Designing an antibody Fv against a bacterial CARDB domain-containing protein

A tryptophan sits in a loop of our target, a bacterial CARDB domain-containing protein, at a site it shares with several arginines. Its broad ring invites nonpolar packing, while arginines offer positive charge and hydrogen bond donors. What should an antibody bring to such a surface?

Here is the target: MKRALFTSLTVVLVAGLAWVRGCSGPRPQLLSARMRGPVAEATIRNTGWGEGAIQVDFRLRPRGGGAPLLRSEKATLRPRETARVEVRVDGARGDEQLDVELDYPPR

Here is the starting Fv: VH: QITLKESGPTLVKPTQTLTLTCTFSGFSPPDSIIIDSWIRQPPGKALEWLASIDNKDGKDNNPSLKSRLTVTKDTSKNQVVLTMTNMDPVDTATYYCARMDIDGGGELSNIIWGQGTLVTVSS VL: DIQMTQSPSSLSTSVGDRVTITCRASQDISNDLAWYQQKPGKAPKLLIYAADSLQSGVASRFSGSGSGTDFTFTISSLQPEDVATYFCQQIYAYPFTFGQGTKLEIK

Folding the sequences together gives this model.
């Protein structure tokens, strides 16, 4: 059984992890992420058999340090669906280090 | 211990609408995900997936058949129904229903098929 | 759509021989592959799921391997009752597609 690699959990006391929660909902997986100019882009997949809205958190780390730029989106994915999620980040140059975190359920 | 039986007409004229019913007998665990599908097999040819419906009424249709397909579920009768419009002789095939059972861990645990029903489309 | 290419299209061999059938997916499908046996006039019977997991009640002479795009189905020692057509199916993404089948016969 494979889990979504970029799941963020506040409480990590899940024995058998995703199989308790993932059975009835989506299983988010990040396939790729990149900056395209001021646009942060993530390709995500629901590897599960349940439909649901997935939280997509973009973190852009500027070159030379400083506070990261944060943006969030929600994407509803059907079972086994791949989708591209984009957000335009005012002030982004395109050379930032992009990290993407996926979570279910959304905040 | 789930069993599936397809029912419906065995002969359909071109342009008519085909309605097939899959009736399920037995029990699925309440916390599982269930995905019911229609698949067809023309004589001597490969299997072709047509449509699916899950236990939360999520639906998917084969895009190669466009809007010809409608799948619905009647949980009170334990039935899944396929409607296929504008039948043509090339649609002659054995039509199967199948159930995918996803266990509590989110893993596929079984795929069970009905016996199938031959549908002939001719004048 | 994900195309599944099976090889060979037909195979004739002797009882006791090792049989190997391959499927190739047109894109990475992880391990989301099933193998079926179909005898004339009968519904397909699931033998292998998740590329290498033997279905309950299926003889241990059947096995599967592979991930990504290349998958192999093996019968370690062919028995008379194994005469059938064998299909692979991907369940990675809708529409779920099947290989064209391999007709297995005994000399």
């Amino acid at each position: 059984m494979k889990r979504a690699l970029f799941t963020s959990l506040t409480v990590v006391l899940v024995a058998g992890l995703a199989w308790v929660r993932g059975c009835s909902g989506p299983r988010p997986q990040l396939l790729s992420a990149r900056m395209r100019g001021p646009v942060a882009e993530a390709t995500i997949r629901n590897t599960g058999w349940g439909e649901g809205a997935i939280q997509v958190d973009f973190r852009l780390r500027p070159r030379g340090g400083g506070a990261p730029l944060l943006r969030s989106e929600k994407a509803t994915l059907r079972p086994r669906e791949t989708a591209r999620v984009e957000v335009r980040v005012d002030g982004a140059r395109g050379d930032e280090q992009l990290d993407v975190e996926l979570d279910y359920p959304p905040r | 211990q789930i069993t599936l039986k397809e029912s419906g007409p065995t002969l359909v004229k071109p342009t008519q609408t085909l309605t097939l019913t899959c009736t399920f007998s037995g029990f699925s665990p309440p916390d599982s995900i269930i995905i019911d599908s229609w698949i067809r097999q023309p004589p001597g040819k490969a299997l072709e997936w047509l449509a699916s419906i899950d236990n939360k009424d999520g639906k998917d249709n084969n895009p190669s058949l466009k809007s010809r397909l409608t799948v619905t579920k009647d949980t009170s009768k334990n039935q899944v129904v396929l409607t296929m419009t504008n039948m043509d002789p090339v649609d002659t095939a054995t039509y199967y229903c199948a159930r995918m059972d996803i266990d509590g861990g989110g893993e596929l645990s079984n795929i069970i098929w009905g016996q199938g029903t031959l549908v002939t489309v001719s004048s | 759509d994900i195309q599944m290419t099976q090889s060979p299209s037909s195979l004739s061999t002797s009882v006791g021989d090792r049989v190997t059938i391959t499927c190739r997916a047109s894109q990475d499908i992880s391990n989301d592959l099933a193998w079926y046996q179909q005898k004339p006039g009968k519904a397909p019977k699931l033998l292998i799921y998740a590329a290498d997991s033997l279905q309950s009640g299926v003889a241990s002479r059947f096995s599967g391997s592979g991930s990504g795009t290349d998958f192999t189905f093996t019968i370690s020692s062919l028995q008379p009752e194994d005469v059938a057509t064998y299909f692979c199916q991907q369940i990675y993404a809708y529409p779920f597609t099947f290989g064209q089948g391999t007709k297995l016969e005994i000399k």

Binder residues always carry VH or VL, and all others belong to the target; numbering runs sequentially along each chain. Every structure and outcome here is a computed prediction, not a measurement. Each candidate is compared with the parent sequence, the best design up to that point.

At the outset, VH I33, VH I35, VH M100, VH I102 and VL F96 gather around target W49. VH D60 forms a salt bridge with R78, and VL D32 with R80.

VH S109 has no lasting target contact, and VL A93 only grazes R45 and R80. How do VH S109→D and VL A93→S alter the interaction? They leave it about the same in the prediction, and the parent sequence stays. The aspartate finds no partner and the serine still only grazes the arginines, which probably explains the indifference.

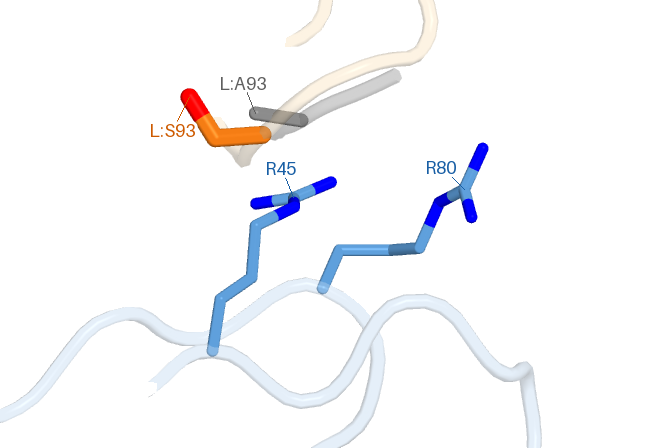
VL A93→S is shown near R45 and R80, with the old side chain gray, the new one orange and target residues blue. Each close-up shows one of several predicted models, with close polar atoms joined by dashes; a bond that most other predictions lack is treated as absent in the text.

VH G105 makes a backbone hydrogen bond to R27, as VL I91 does to R80. Do VH G105→D and VL I91→L make a better or a worse binder? A better one, by prediction, and both enter the parent sequence. The backbone bonds persist, and VL F96 now also rests against R80. The leucine may adjust CDR-L3 packing, or the acid may suit an arginine-rich site, but we cannot divide the credit.

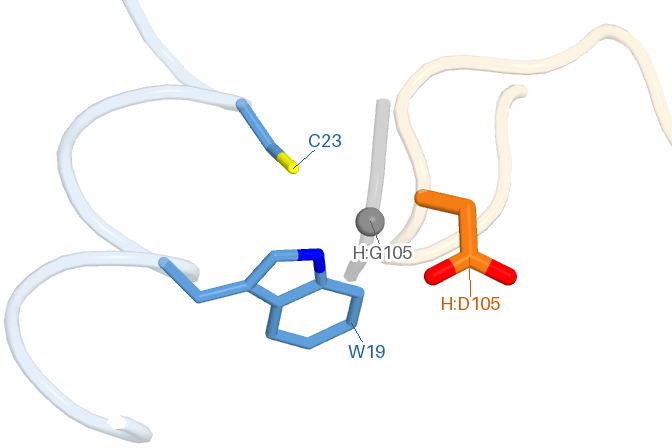
VH G105→D is shown with target W19 and C23.

Return to VL A93, which now just brushes R80. Is the VL A93→D candidate a better binder than the parent sequence? No, it is predicted to be poorer, and we keep alanine. The aspartate skims R45 and R80 without forming a salt bridge, though VL L91 gains packing on W49. Perhaps the charge gives up some water without gaining a partner.

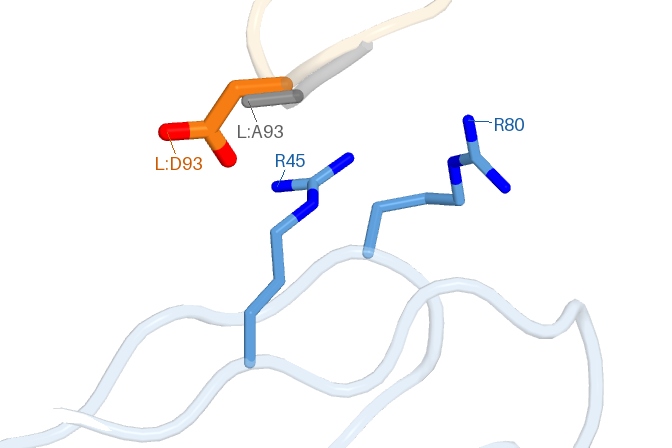
VL A93→D is shown with target R45 and R80.

VH G104 makes a backbone hydrogen bond to W19, and VL D32 pairs with R80. What consequence do VH G104→M and VL D32→Q have? Predicted binding becomes much weaker, so both are dropped. Methionine trades the backbone bond for packing against M1 and W19. Glutamine lies against R80 and hydrogen bonds to it, but has no charge. The lost salt bridge is a plausible cause, as is the loss of a flexible glycine.

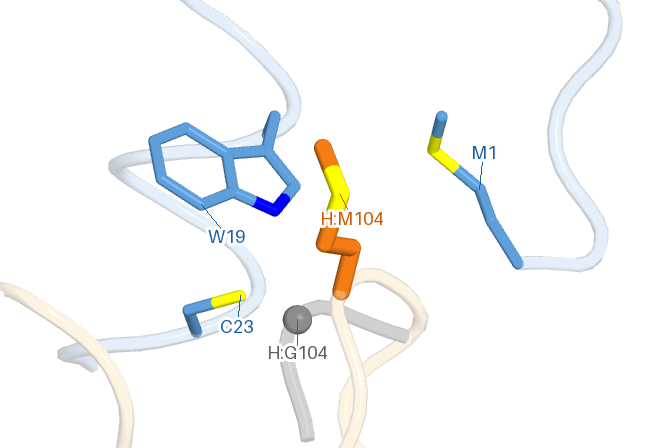
VH G104→M is shown with target M1, W19 and C23.

In CDR-H2, VH K56 hydrogen bonds to the backbone of S24. Would swapping in VH K56→Q be an upgrade? No, the prediction is more of a wash, and lysine stays. Glutamine holds no steady contact, which suggests that the original bond contributes little.

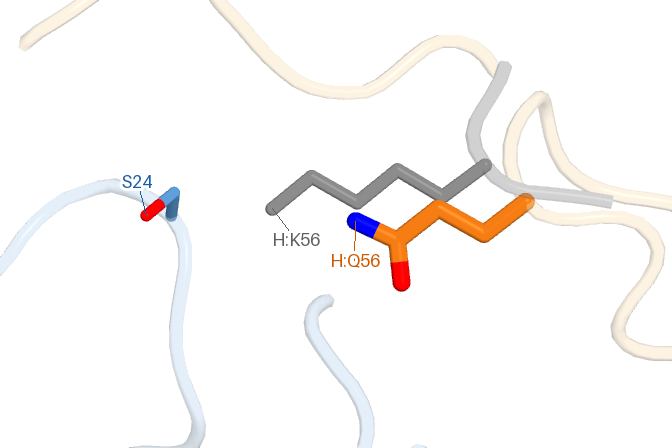
VH K56→Q is shown with target S24.

VL F96, in CDR-L3, lies against both W49 and R80. How does VL F96→N alter the interaction? The modelled interaction is greatly diminished, and the mutation is discarded. No reliable bound arrangement emerges, so we have no new contacts to inspect. A small polar amide is presumably a poor fit for the nonpolar surroundings of W49.

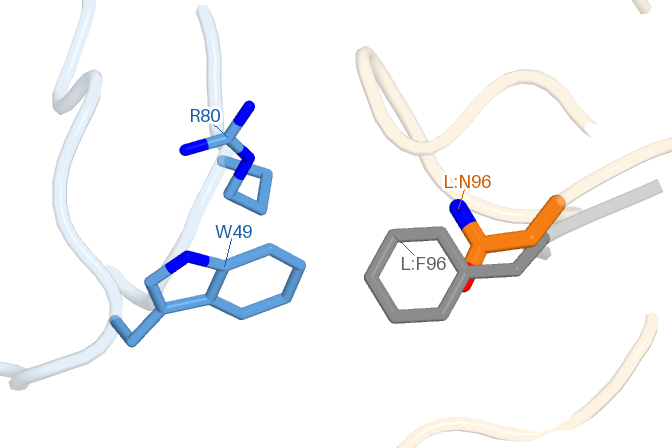
VL F96→N is shown with target W49 and R80.

In the same loop, VL Y92 packs against R45 and makes a backbone hydrogen bond to it, while VL Y94 lightly touches W49, P79 and R80. Is the binder better or worse with VL Y92→E and VL Y94→S? Far worse, as computed, and both tyrosines stay. The Fv cannot be placed on the target with confidence. Removing both rings may strip away needed packing, though neither mutation is tested alone.

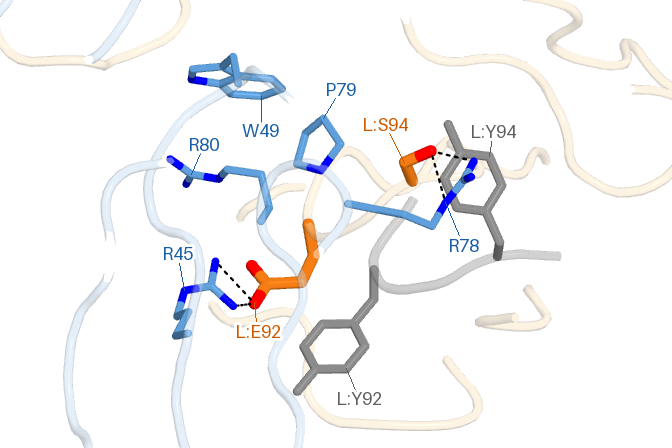
VL Y92→E and VL Y94→S are shown with target R45, W49, R78, P79 and R80.

VH D105 has a backbone hydrogen bond to R27, and VL D32 has its salt bridge with R80. Does a candidate with VH D105→N and VL D32→L beat the parent sequence? No, it is expected to bind far more poorly and is set aside. Its position on the target is too uncertain to read. Both candidates that remove VL D32 fare badly, which points toward that salt bridge, although each carries another mutation.

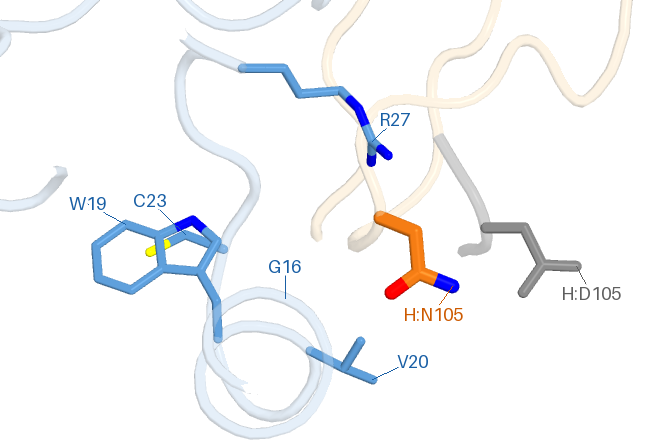
VH D105→N is shown with target G16, W19, V20, C23 and R27.

VH D54, in CDR-H2, makes only glancing contact with R78. What does VH D54→N do to binding? Predicted binding becomes stronger, and asparagine joins the parent sequence. It just brushes E51, so direct contacts hardly explain the gain. One possibility is that removing a negative charge relieves repulsion from that glutamate.

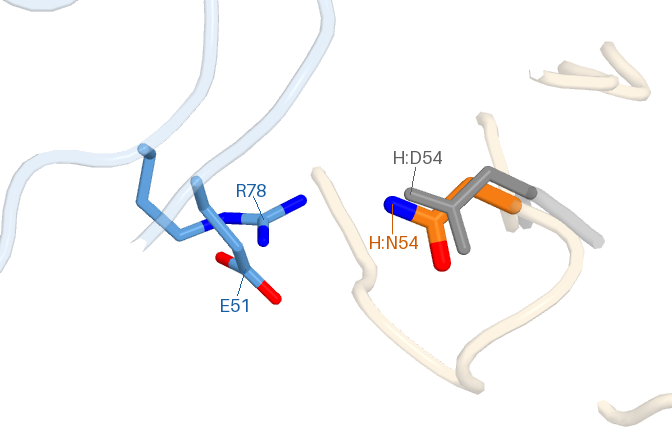
VH D54→N is shown with target E51 and R78.

VH L108, in CDR-H3, scarcely reaches W49. Suppose we swap in VH L108→W: is that an upgrade? No, it is a predicted downgrade, and leucine remains. The new ring does pack against W49, so the contacts do not account for the loss. Its bulk may strain the surrounding loop.

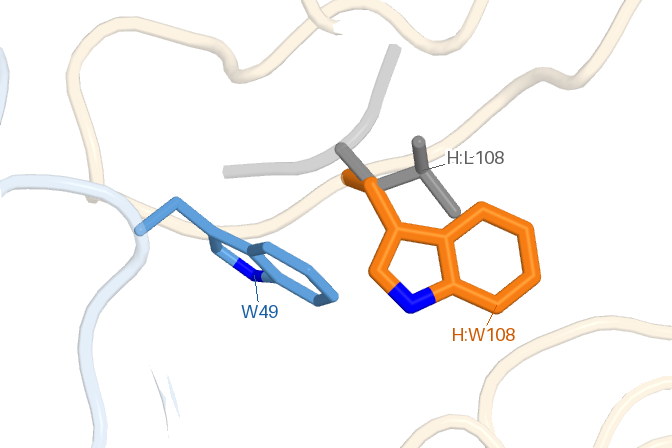
VH L108→W is shown with target W49.

VL F96 still rests on W49 and R80. How does VL F96→W change the interaction? The computed interaction is diminished, and the parent sequence stands. The larger ring keeps W49 but loses R80, and VH I33 loses its packing on S24. Considering the asparagine too, we might infer that this position wants a nonpolar side chain of limited size.

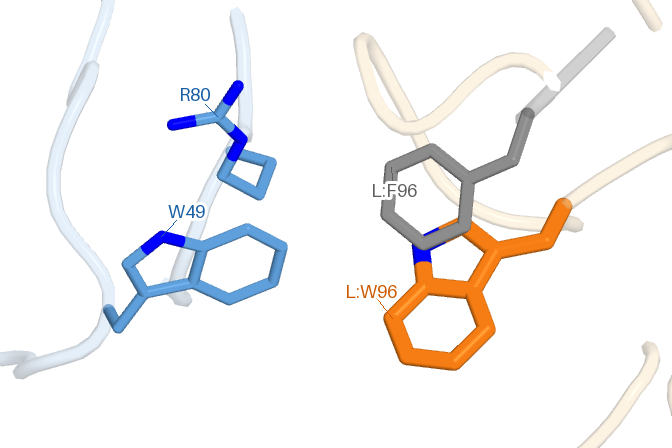
VL F96→W is shown with target W49 and R80.

VH D60 pairs with R78, the framework residue VL Y49 has no stable target contact, and VL F96 meets W49 and R80. Do VH D60→E, VL Y49→N and VL F96→L together make a better or a worse binder? The prediction is a better binder, and all three are carried forward. Glutamate keeps the R78 salt bridge, while neither new VL residue steadily touches the target. VL Y94 now packs against W49 and R80, and the backbone bond to R27 passes from VH D105 to VH G106. Leucine may preserve the nonpolar setting while letting VL Y94 move in, but its contribution is not isolated.

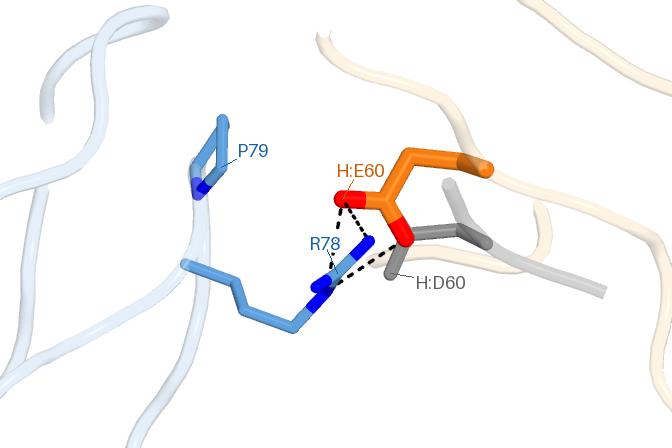
VH D60→E is shown with target R78 and P79.

VH N110, in CDR-H3, has no persistent contact with the target. Is the VH N110→D version the better binder? No, the two are predicted to be on par, so asparagine stays. The aspartate also lacks a partner. The backbone bond to R27 returns from VH G106 to VH D105, and VH E107 loses a salt bridge with R27, suggesting that contacts here can rearrange at little cost.

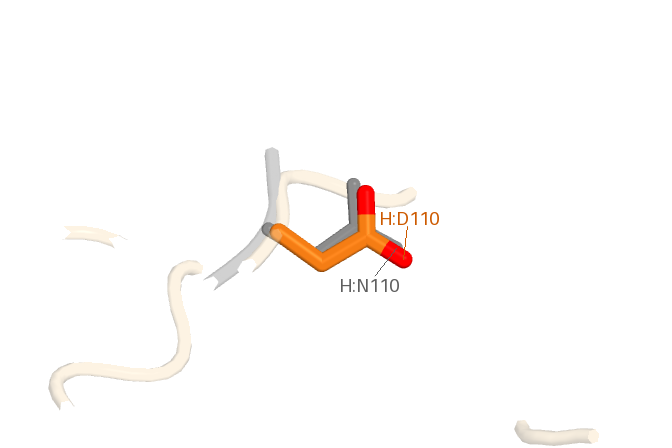
VH N110→D is shown with no target residue near enough to draw.

VH S32 grazes C23, VL Y92 holds R45 by packing and a backbone bond, and VL Y94 lies against W49 and R80. What follows from VH S32→L, VL Y92→E and VL Y94→L? Modelled binding becomes much weaker, and none is kept. There are local gains: VH L32 packs against V20 and C23, and VL E92 adds a salt bridge to its R45 contacts. VH E60 also meets P79, and VH G104 takes over the R27 backbone bond from VH G106. But VL L94 only skims P79 and R80, VH I33 leaves W49, VH K59 loses its backbone bond to R78, and VH E60 approaches the like-charged E51. Disruption around W49 and R78 seems to outweigh the additions.

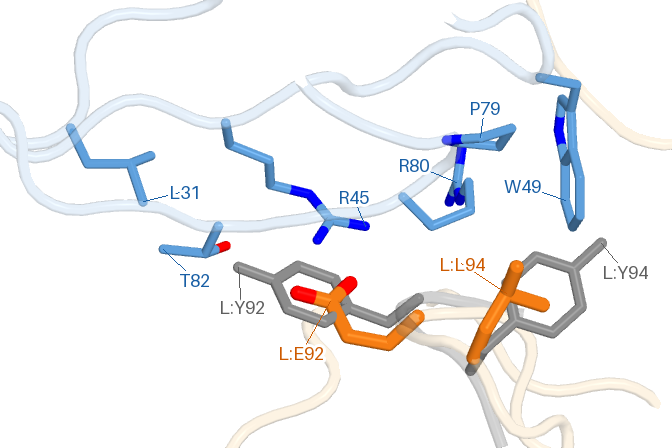
VL Y92→E and VL Y94→L are shown with target L31, R45, W49, P79, R80 and T82.

VH I102, in CDR-H3, presses against W49. Would VH I102→N be an upgrade? No, it is computed to be a downgrade, and isoleucine stays. Asparagine leaves W49 and barely reaches C23, while VH L108 moves against W49 and VH E107 loses its salt bridge with R27. Since that bridge also disappears with VH N110→D at no evident cost, the missing isoleucine packing is the likelier cause.

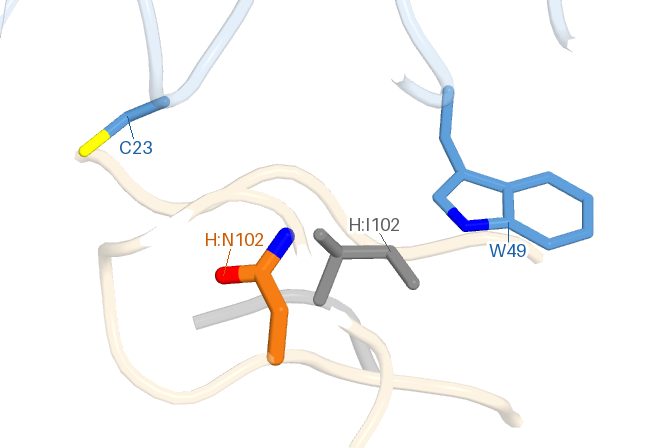
VH I102→N is shown with target C23 and W49.

The best design overall carries VH D54→N, VH D60→E, VH G105→D, VL Y49→N, VL I91→L and VL F96→L. It is predicted to bind far better than the starting Fv, and its interface is modelled with confidence.

Here is its sequence: VH: QITLKESGPTLVKPTQTLTLTCTFSGFSPPDSIIIDSWIRQPPGKALEWLASINNKDGKENNPSLKSRLTVTKDTSKNQVVLTMTNMDPVDTATYYCARMDIDGDGELSNIIWGQGTLVTVSS VL: DIQMTQSPSSLSTSVGDRVTITCRASQDISNDLAWYQQKPGKAPKLLINAADSLQSGVASRFSGSGSGTDFTFTISSLQPEDVATYFCQQLYAYPLTFGQGTKLEIK

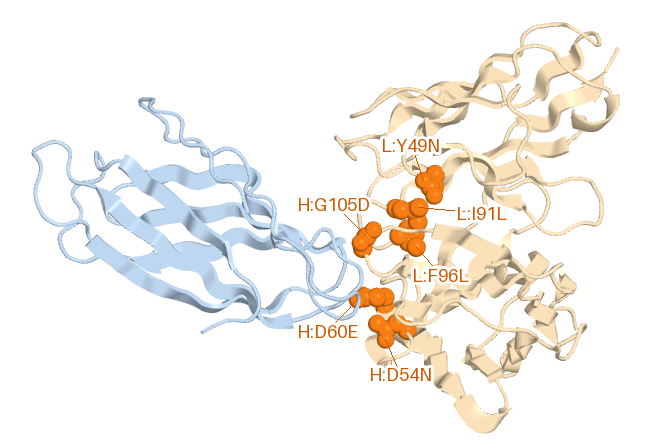
The whole final complex is shown with the target pale blue, the binder pale orange and the side chains that differ from the start as orange spheres.

So what does this target want? The predictions favor a nonpolar surround for W49, built from VH I33, VH I35, VH M100, VH I102, VL L91 and VL Y94. They favor acids that actually pair with arginines: VL D32 with R45 and R80, and VH E60 with R78, while the pairing of VH E107 with R27 looks more dispensable. They also favor keeping the tyrosines VL Y92 against R45 and VL Y94 against R80, amid backbone hydrogen bonds to the arginines from CDR-L3, CDR-H2 and CDR-H3.

A neutral amide is preferred to an acid at VH 54, near E51, and a medium-sized nonpolar residue appears to suit VL 96. The predictions discourage small polar residues at VH 102 and VL 96, tryptophan at VH 108 and VL 96, an unpaired acid at VL 93, and combinations that give up VL D32 or both CDR-L3 tyrosines.